# A nanobody against a Methanococcus RelE/StbE toxin

The starting design was a 121-residue nanobody (VHH) that sat with its CDR1 and CDR2 loops against an addiction module toxin of the RelE/StbE family from Methanococcus.

Target sequence: MSDMKLAIRDKRVQKKLQKIFKKDKVHGDAIDSALDKILEYPNRGIPMTGELAGFRHLHVYDSFVILYFVDEVNNVIYIDNYGHHDEMYSWNDKMKKSKK

Starting design: QLQLVETGGGLVKPGGSLRLSCVVSGFTIYNYIMAWVRQAPGKELEWVSSIKVLLNLPYYEDSVKGRFTISTDNAKNTLYLQMSSLKPEDTAVYYCARSTDVDSVDGVDHWGQGTQVTVSS

Modelled complex:
Amino acid sequence: MSDMKLAIRDKRVQKKLQKIFKKDKVHGDAIDSALDKILEYPNRGIPMTGELAGFRHLHVYDSFVILYFVDEVNNVIYIDNYGHHDEMYSWNDKMKKSKK
Amino acid sequence: QLQLVETGGGLVKPGGSLRLSCVVSGFTIYNYIMAWVRQAPGKELEWVSSIKVLLNLPYYEDSVKGRFTISTDNAKNTLYLQMSSLKPEDTAVYYCARSTDVDSVDGVDHWGQGTQVTVSS
Repeated sequence: MSDMKLAIRDKRVQKKLQKIFKKDKVHGDAIDSALDKILEYPNRGIPMTGELAGFRHLHVYDSFVILYFVDEVNNVIYIDNYGHHDEMYSWNDKMKKSKK
Repeated sequence: QLQLVETGGGLVKPGGSLRLSCVVSGFTIYNYIMAWVRQAPGKELEWVSSIKVLLNLPYYEDSVKGRFTISTDNAKNTLYLQMSSLKPEDTAVYYCARSTDVDSVDGVDHWGQGTQVTVSS
């Protein structure tokens, strides 16, 4: 049985999540529950397309999502973004720029 | 299998400092909430501090804020508690713990053996 590990590789994502946990306990608890679900069944989230192909997202609230990537070779799950689902177009555009 | 091993306790004068360490084996601390809990002589267990390790996000009980700092060295799978401005009321056995929540003893699911801290003139 492989032990999957959560990781955050972008400090901006880490700081964004810190702010939510400090400000809003109910929202923070929902994120914790979603992270537990991802650890339990990493392929639970919806596959992304386009420039974010290979990533998955999981809804936390009706309007918020976690963007994550499962690295099965290294047994790591990267939590790569969090925000309102409407922001996913912005995340795709950001990925286009970084792939240059 | 799972082990949490505390070190760094001892006798210190009021106003002094100590650094507690907890070396963890059997699981990676990065996925978990890690905590320090203490028990003073004749008293109930008291939550002291926790950290959501993934987020590097610390939490402190009110009486230790500004005096204690929780931290980790994830490469060494080690949890720390830096204690400063120590008072006689900080005298207790300090336990390293793994928890399911950030601010209570009730969430603890695994304990270390404890290390004694004594603050006395």

Residues are numbered sequentially along each chain, without an antibody scheme. In CDR1, T28 and Y30 lay along the target's K5–A7 strand, and N31 hydrogen-bonded to the target backbone at M4 and L6. In CDR2, K52 paired with target D32, L54 rested on target L6, A7 and I8, and residues 55 to 57 met the target helix carrying Q18 and F21.

All structures and outcomes here were computed, with no assay behind them. Each mutant carried one swap and was compared with the template, the best design up to that point.

## CDR2 against the target's helices and strand

The first swap was L55T. Binder L55 had touched target L17 and F21, with its backbone hydrogen-bonded to Q18. The mutant ranked lower, and leucine stayed. No reliable pose emerged, but a short, polar threonine probably could not cover this hydrophobic patch as leucine did.

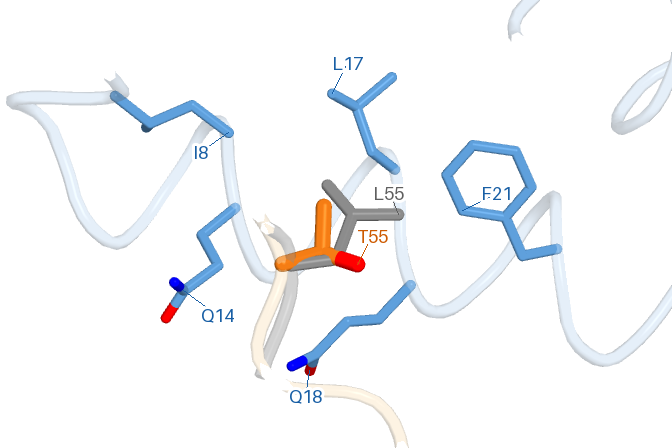
L55T, with the old side chain in gray, the new one in orange, and target I8, Q14, L17, Q18 and F21 in blue. Throughout, dashed lines are the polar contacts of just the one model drawn; the text goes by what most predictions agree on, which may be fewer bonds.

K52R replaced a lysine that leaned on target F21 and formed a salt bridge with D32. The calculation favored the swap, and this mutant became the template. Arginine kept both partners, so the contacts alone did not explain the gain. Its flat guanidinium group may have fitted the carboxylate and the aromatic ring better.

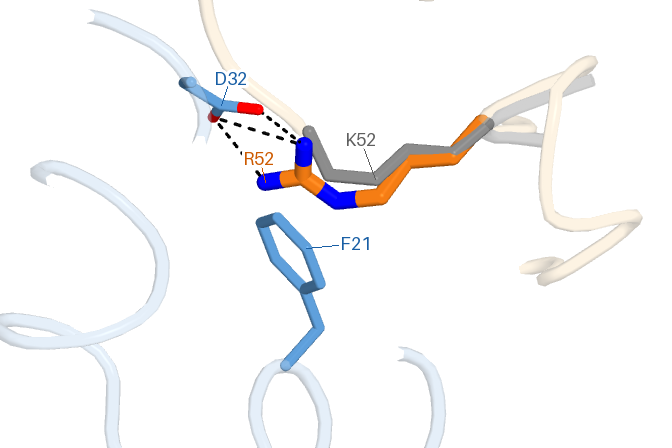
K52R beside target F21 and D32.

L54Y changed the leucine lying over target L6, A7 and I8. It was computed to be unfavorable and was set aside. Tyrosine kept target L6 and reached L35 but left A7 and I8, which suggested that the larger ring could not settle along the strand.

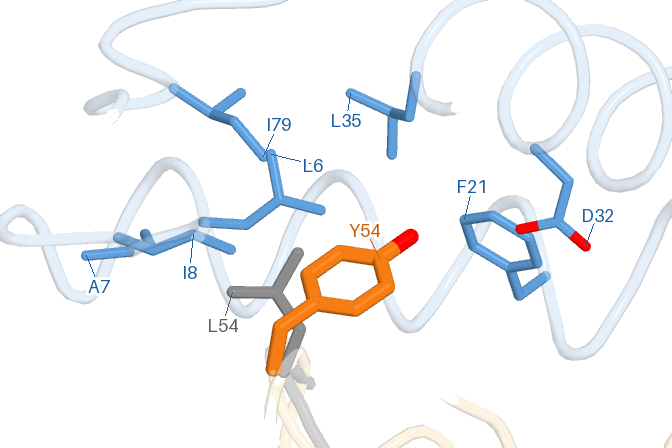
L54Y among target residues including L6, A7, I8 and L35.

R52Y put an aromatic ring in place of the arginine that met target F21 and D32. This mutant ranked far lower, and its placement on the target was uncertain. Tyrosine could in principle pack against F21, but it offered D32 no positive charge, a likely source of the loss.

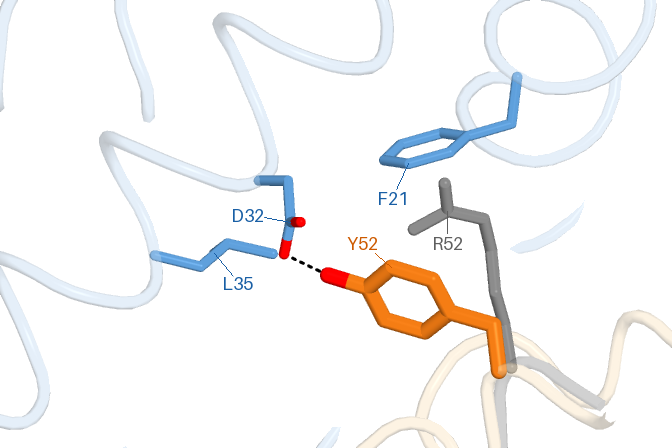
R52Y with target F21, D32 and L35.

In the template, binder L57 rested against target Q18 and K22. Swapping it for tryptophan, L57W, was expected to hurt badly. The mutant had no dependable pose from which to read contacts, though the indole may have been too bulky to lie against this helix.

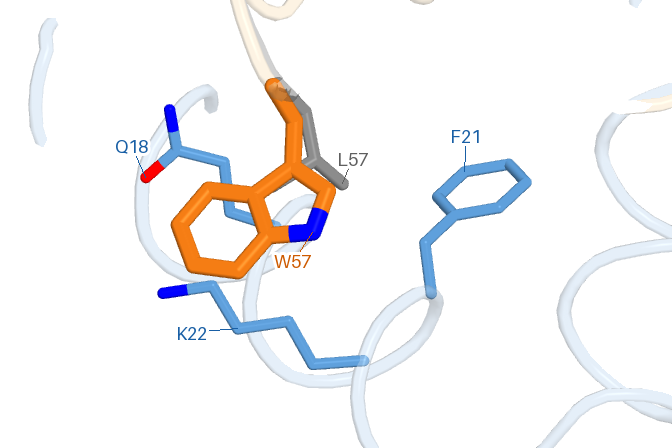
L57W laid onto the earlier design's pose, near target Q18, F21 and K22.

R52Q exchanged the arginine at target F21 and D32 for a neutral amide. The calculation strongly disfavored it. Glutamine still touched F21 and hydrogen-bonded to D32. Elsewhere, binder L57 reached target F21 and binder D103 formed a salt bridge with target K25, while binder Y30 left target A7. A neutral hydrogen bond was apparently a poor substitute for the charge pair, even with those added contacts.

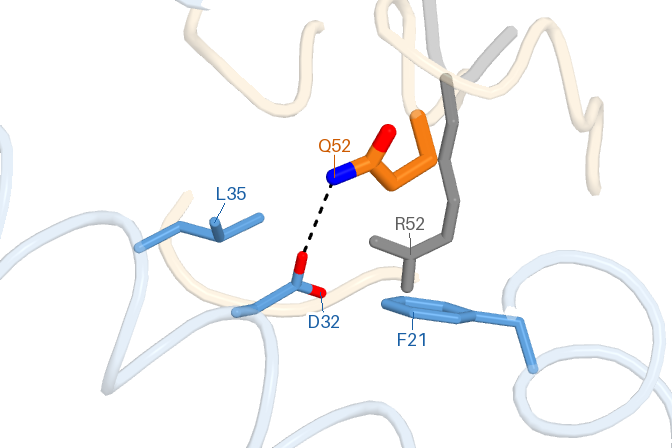
R52Q alongside target F21, D32 and L35.

Y59P altered a CDR2 tyrosine that only grazed target F21. The swap was computed to be highly unfavorable, and the complex could not be modelled with confidence. With so little contact to lose, the likelier cause lay within the nanobody, where proline would restrict the backbone and remove an amide hydrogen.

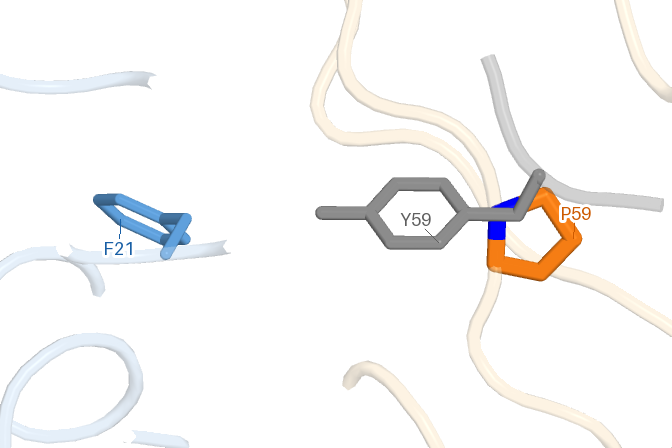
Y59P near target F21.

## CDR1 along the target's N-terminal segment

T28F replaced a threonine that, in the current template, had no lasting contact with the target. The mutant ranked higher and became the template, now carrying F28 and R52. The phenyl ring lay across target D3, M4 and K5, and binder N31 gained packing against target L6. The larger side chain probably spanned a gap that threonine could not.

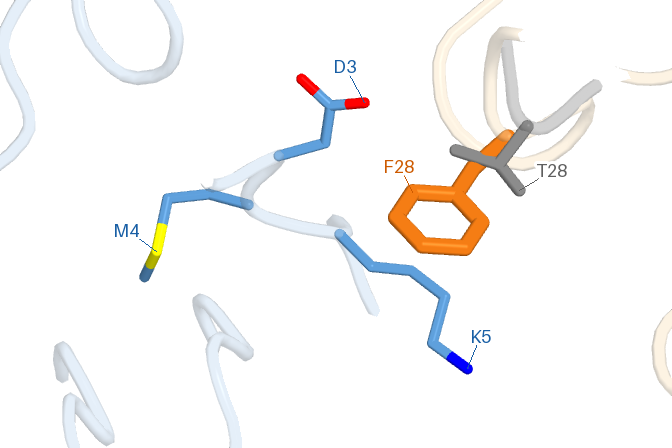
T28F with target D3, M4 and K5.

N31R changed the asparagine that hydrogen-bonded to the target backbone at M4 and L6 and touched L6 and L39. It ranked far below the template. Arginine kept L39 but reached toward the target's D32 backbone and formed a salt bridge with D36. Hydrogen bonds also appeared from binder Y30 to target M4 and from binder N56 to target Q18. None of this seemed to replace asparagine's short-range pairing with the backbone.

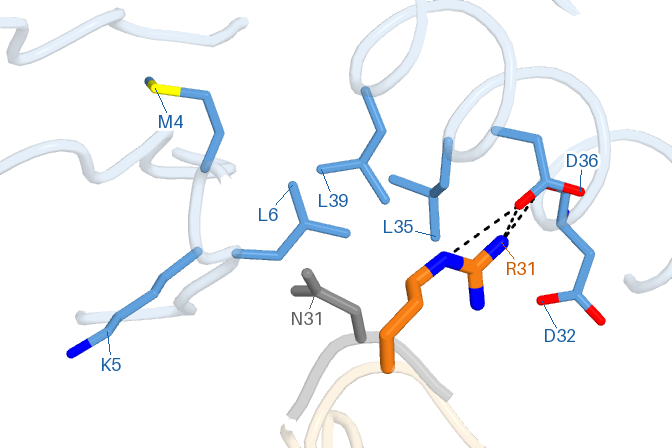
N31R among target residues including M4, L6, D32, D36 and L39.

## CDR2 near target D32 and L6

R52G removed the side chain that engaged target F21 and D32. This was expected to hurt severely, and no trustworthy pose was found. Glycine offered neither packing nor charge and may also have loosened the loop. As with tyrosine and glutamine, the result pointed to a need for positive charge here.

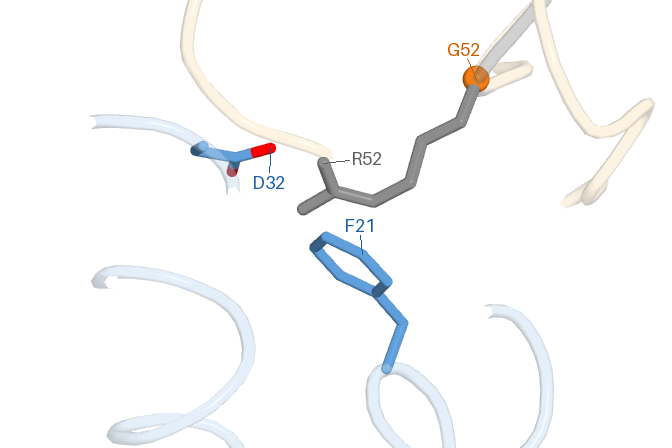
R52G laid onto the earlier design's pose, with target F21 and D32.

L54Q placed a polar side chain where leucine had covered target L6, A7 and I8 and made a backbone hydrogen bond to Q14. It was heavily disfavored by the calculation. The pose shifted, glutamine retained only L6, and binder L55 moved onto target L6, I8 and L35. In CDR1, F28 lost target D3 and K5, and N31 lost its bond to target M4. Leucine at 54 thus appeared to be a hydrophobic anchor that helped position both loops.

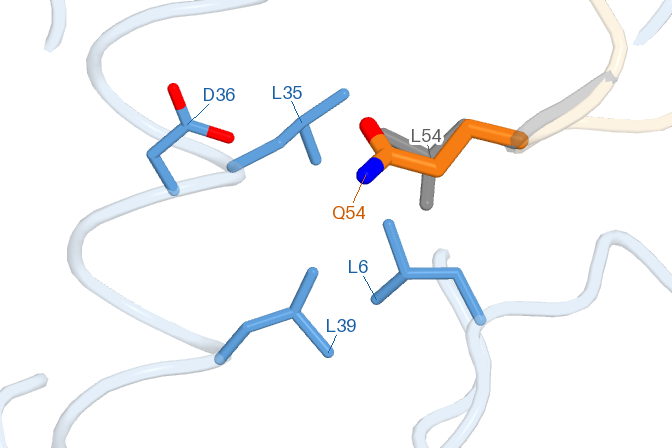
L54Q with the old binder laid onto the new pose, showing target L6, L35, D36 and L39.

## The loops around target K5 and Q18

Y30S shortened a CDR1 tyrosine that by then rested on target K5. The mutant ranked far higher, and S30 joined F28 and R52 in the template. Serine still touched K5, and the backbone of binder N56 regained a hydrogen bond to target Q18. These small changes did not explain so large an effect. Removing the ring may have let CDR1 sit more comfortably against the strand.

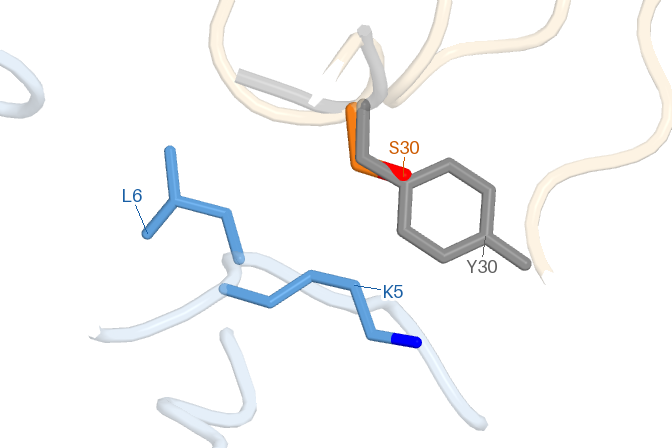
Y30S next to target K5 and L6.

N56S changed the CDR2 residue whose backbone bonded to target Q18. The ranking was essentially unchanged, and the template kept asparagine. Serine only brushed target Q14 and Q18, so neither the asparagine side chain nor that hydrogen bond seemed to contribute much.

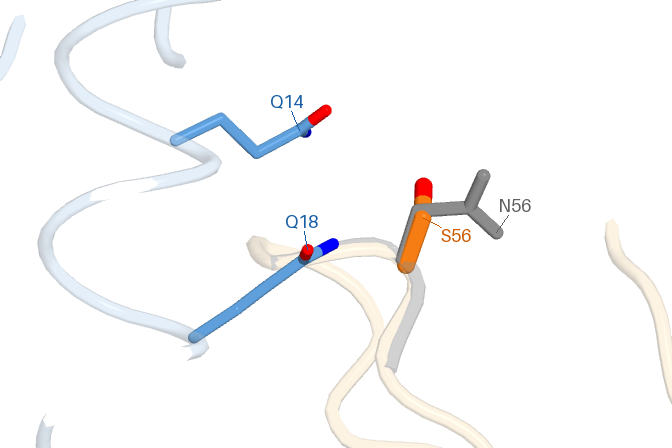
N56S with target Q14 and Q18.

N31F replaced the amide that bonded to the target's M4 and L6 backbone and lay against L6 and L39. The swap was computed to be very unfavorable. Phenylalanine packed against target L6, D36 and L39, while binder S30 traded its contact with target K5 for a bond to the L6 backbone. The ring could not make asparagine's hydrogen bonds, and its packing apparently did not compensate.

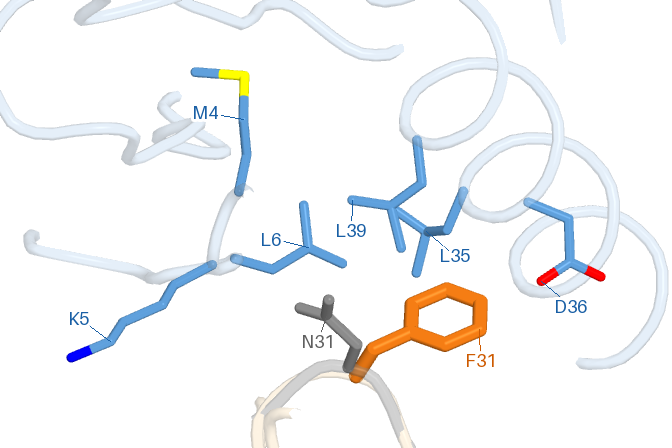
N31F among target residues including M4, L6, D36 and L39.

L57Q put an amide in place of the leucine lying on target Q18 and K22. It ranked lower than the template. Glutamine touched Q18 and bonded to its backbone but left K22. Binder L55 gained packing on Q18, while binder L54 and N56 lost their backbone bonds to target Q14 and Q18. Together with the tryptophan result, this suggested that a medium-sized nonpolar side chain best seated the loop on the helix.

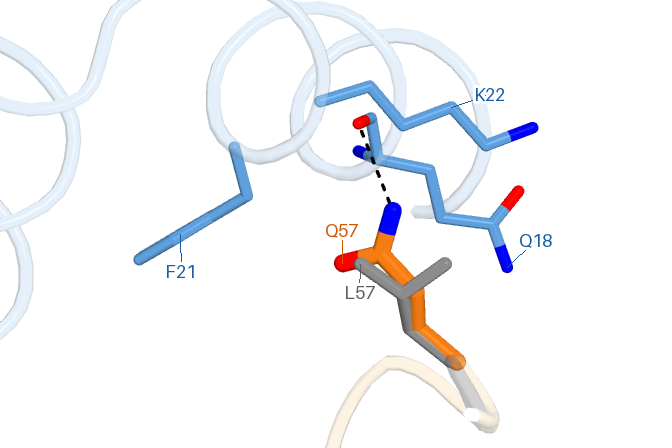
L57Q beside target Q18, F21 and K22.

N31R was then made on the template containing S30, where asparagine still bonded to the target's M4 and L6 backbone and touched L6 and L39. The calculation again strongly disfavored it. Arginine paired with target D36 and touched L39, but the backbone bonds were gone, and binder S30 lost target K5. The smaller neighbor at 30 did not appear to make those bonds any more dispensable.

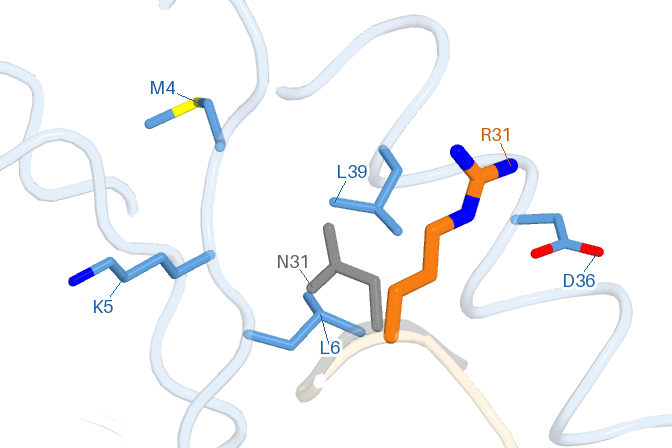
N31R with target M4, K5, L6, D36 and L39.

## The edges of the interface

Y59S trimmed the tyrosine that lightly contacted target F21. The swap was computed to be about neutral, and tyrosine stayed. Serine made no persistent target contact, while binder L55 gained packing on target Q18. The ring therefore seemed dispensable, supporting the idea that proline's penalty came from its effect on the backbone.

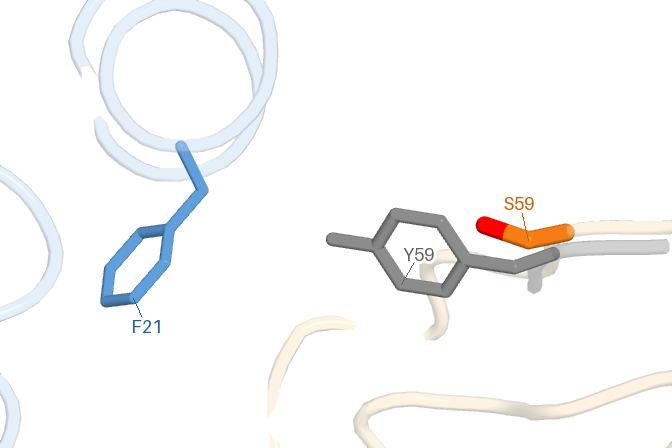
Y59S near target F21.

F28G removed the ring lying across target D3, M4 and K5. It was expected to hurt and was not kept. Glycine held no steady contact, and binder S30 left target K5 while bonding to the L6 backbone. As in the comparison with threonine, the ring's coverage of this segment was the likely advantage.

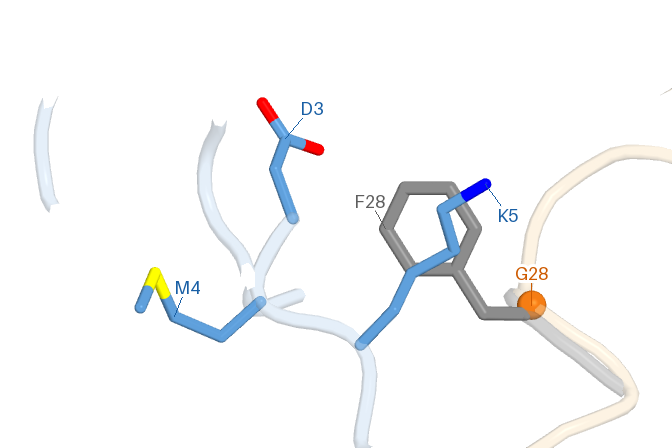
F28G alongside target D3, M4 and K5.

## The whole interface

The best design of the series carried T28F, Y30S and K52R. It ranked far higher than the start, and its interface was predicted with confidence.

Final design: QLQLVETGGGLVKPGGSLRLSCVVSGFFISNYIMAWVRQAPGKELEWVSSIRVLLNLPYYEDSVKGRFTISTDNAKNTLYLQMSSLKPEDTAVYYCARSTDVDSVDGVDHWGQGTQVTVSS

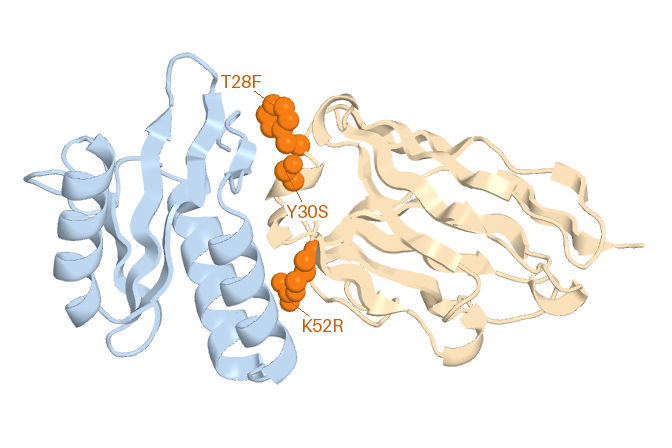
The whole final complex, with the target in pale blue, the binder in pale orange, and side chains that differ from the start as orange spheres.

Along the target's N-terminal segment, the predictions favored an aromatic ring at binder position 28, a small serine at 30, and asparagine at 31 to hydrogen-bond with the target backbone. In CDR2, they favored a positive side chain at 52, with arginine ahead of lysine, to meet target D32 and F21. They also favored leucines at binder 54, 55 and 57, the first against the target's strand and the other two against its helix. Binder positions 56 and 59 each tolerated serine.

The swaps to avoid, by these predictions, were neutral residues at 52, bulky replacements at 31, glycine at 28, proline at 59, polar residues in place of the three leucines, and large aromatics at 54 or 57. New contacts elsewhere did not make up for losing the charge pair at target D32, the hydrogen bonds from binder N31, or the fit of the leucines.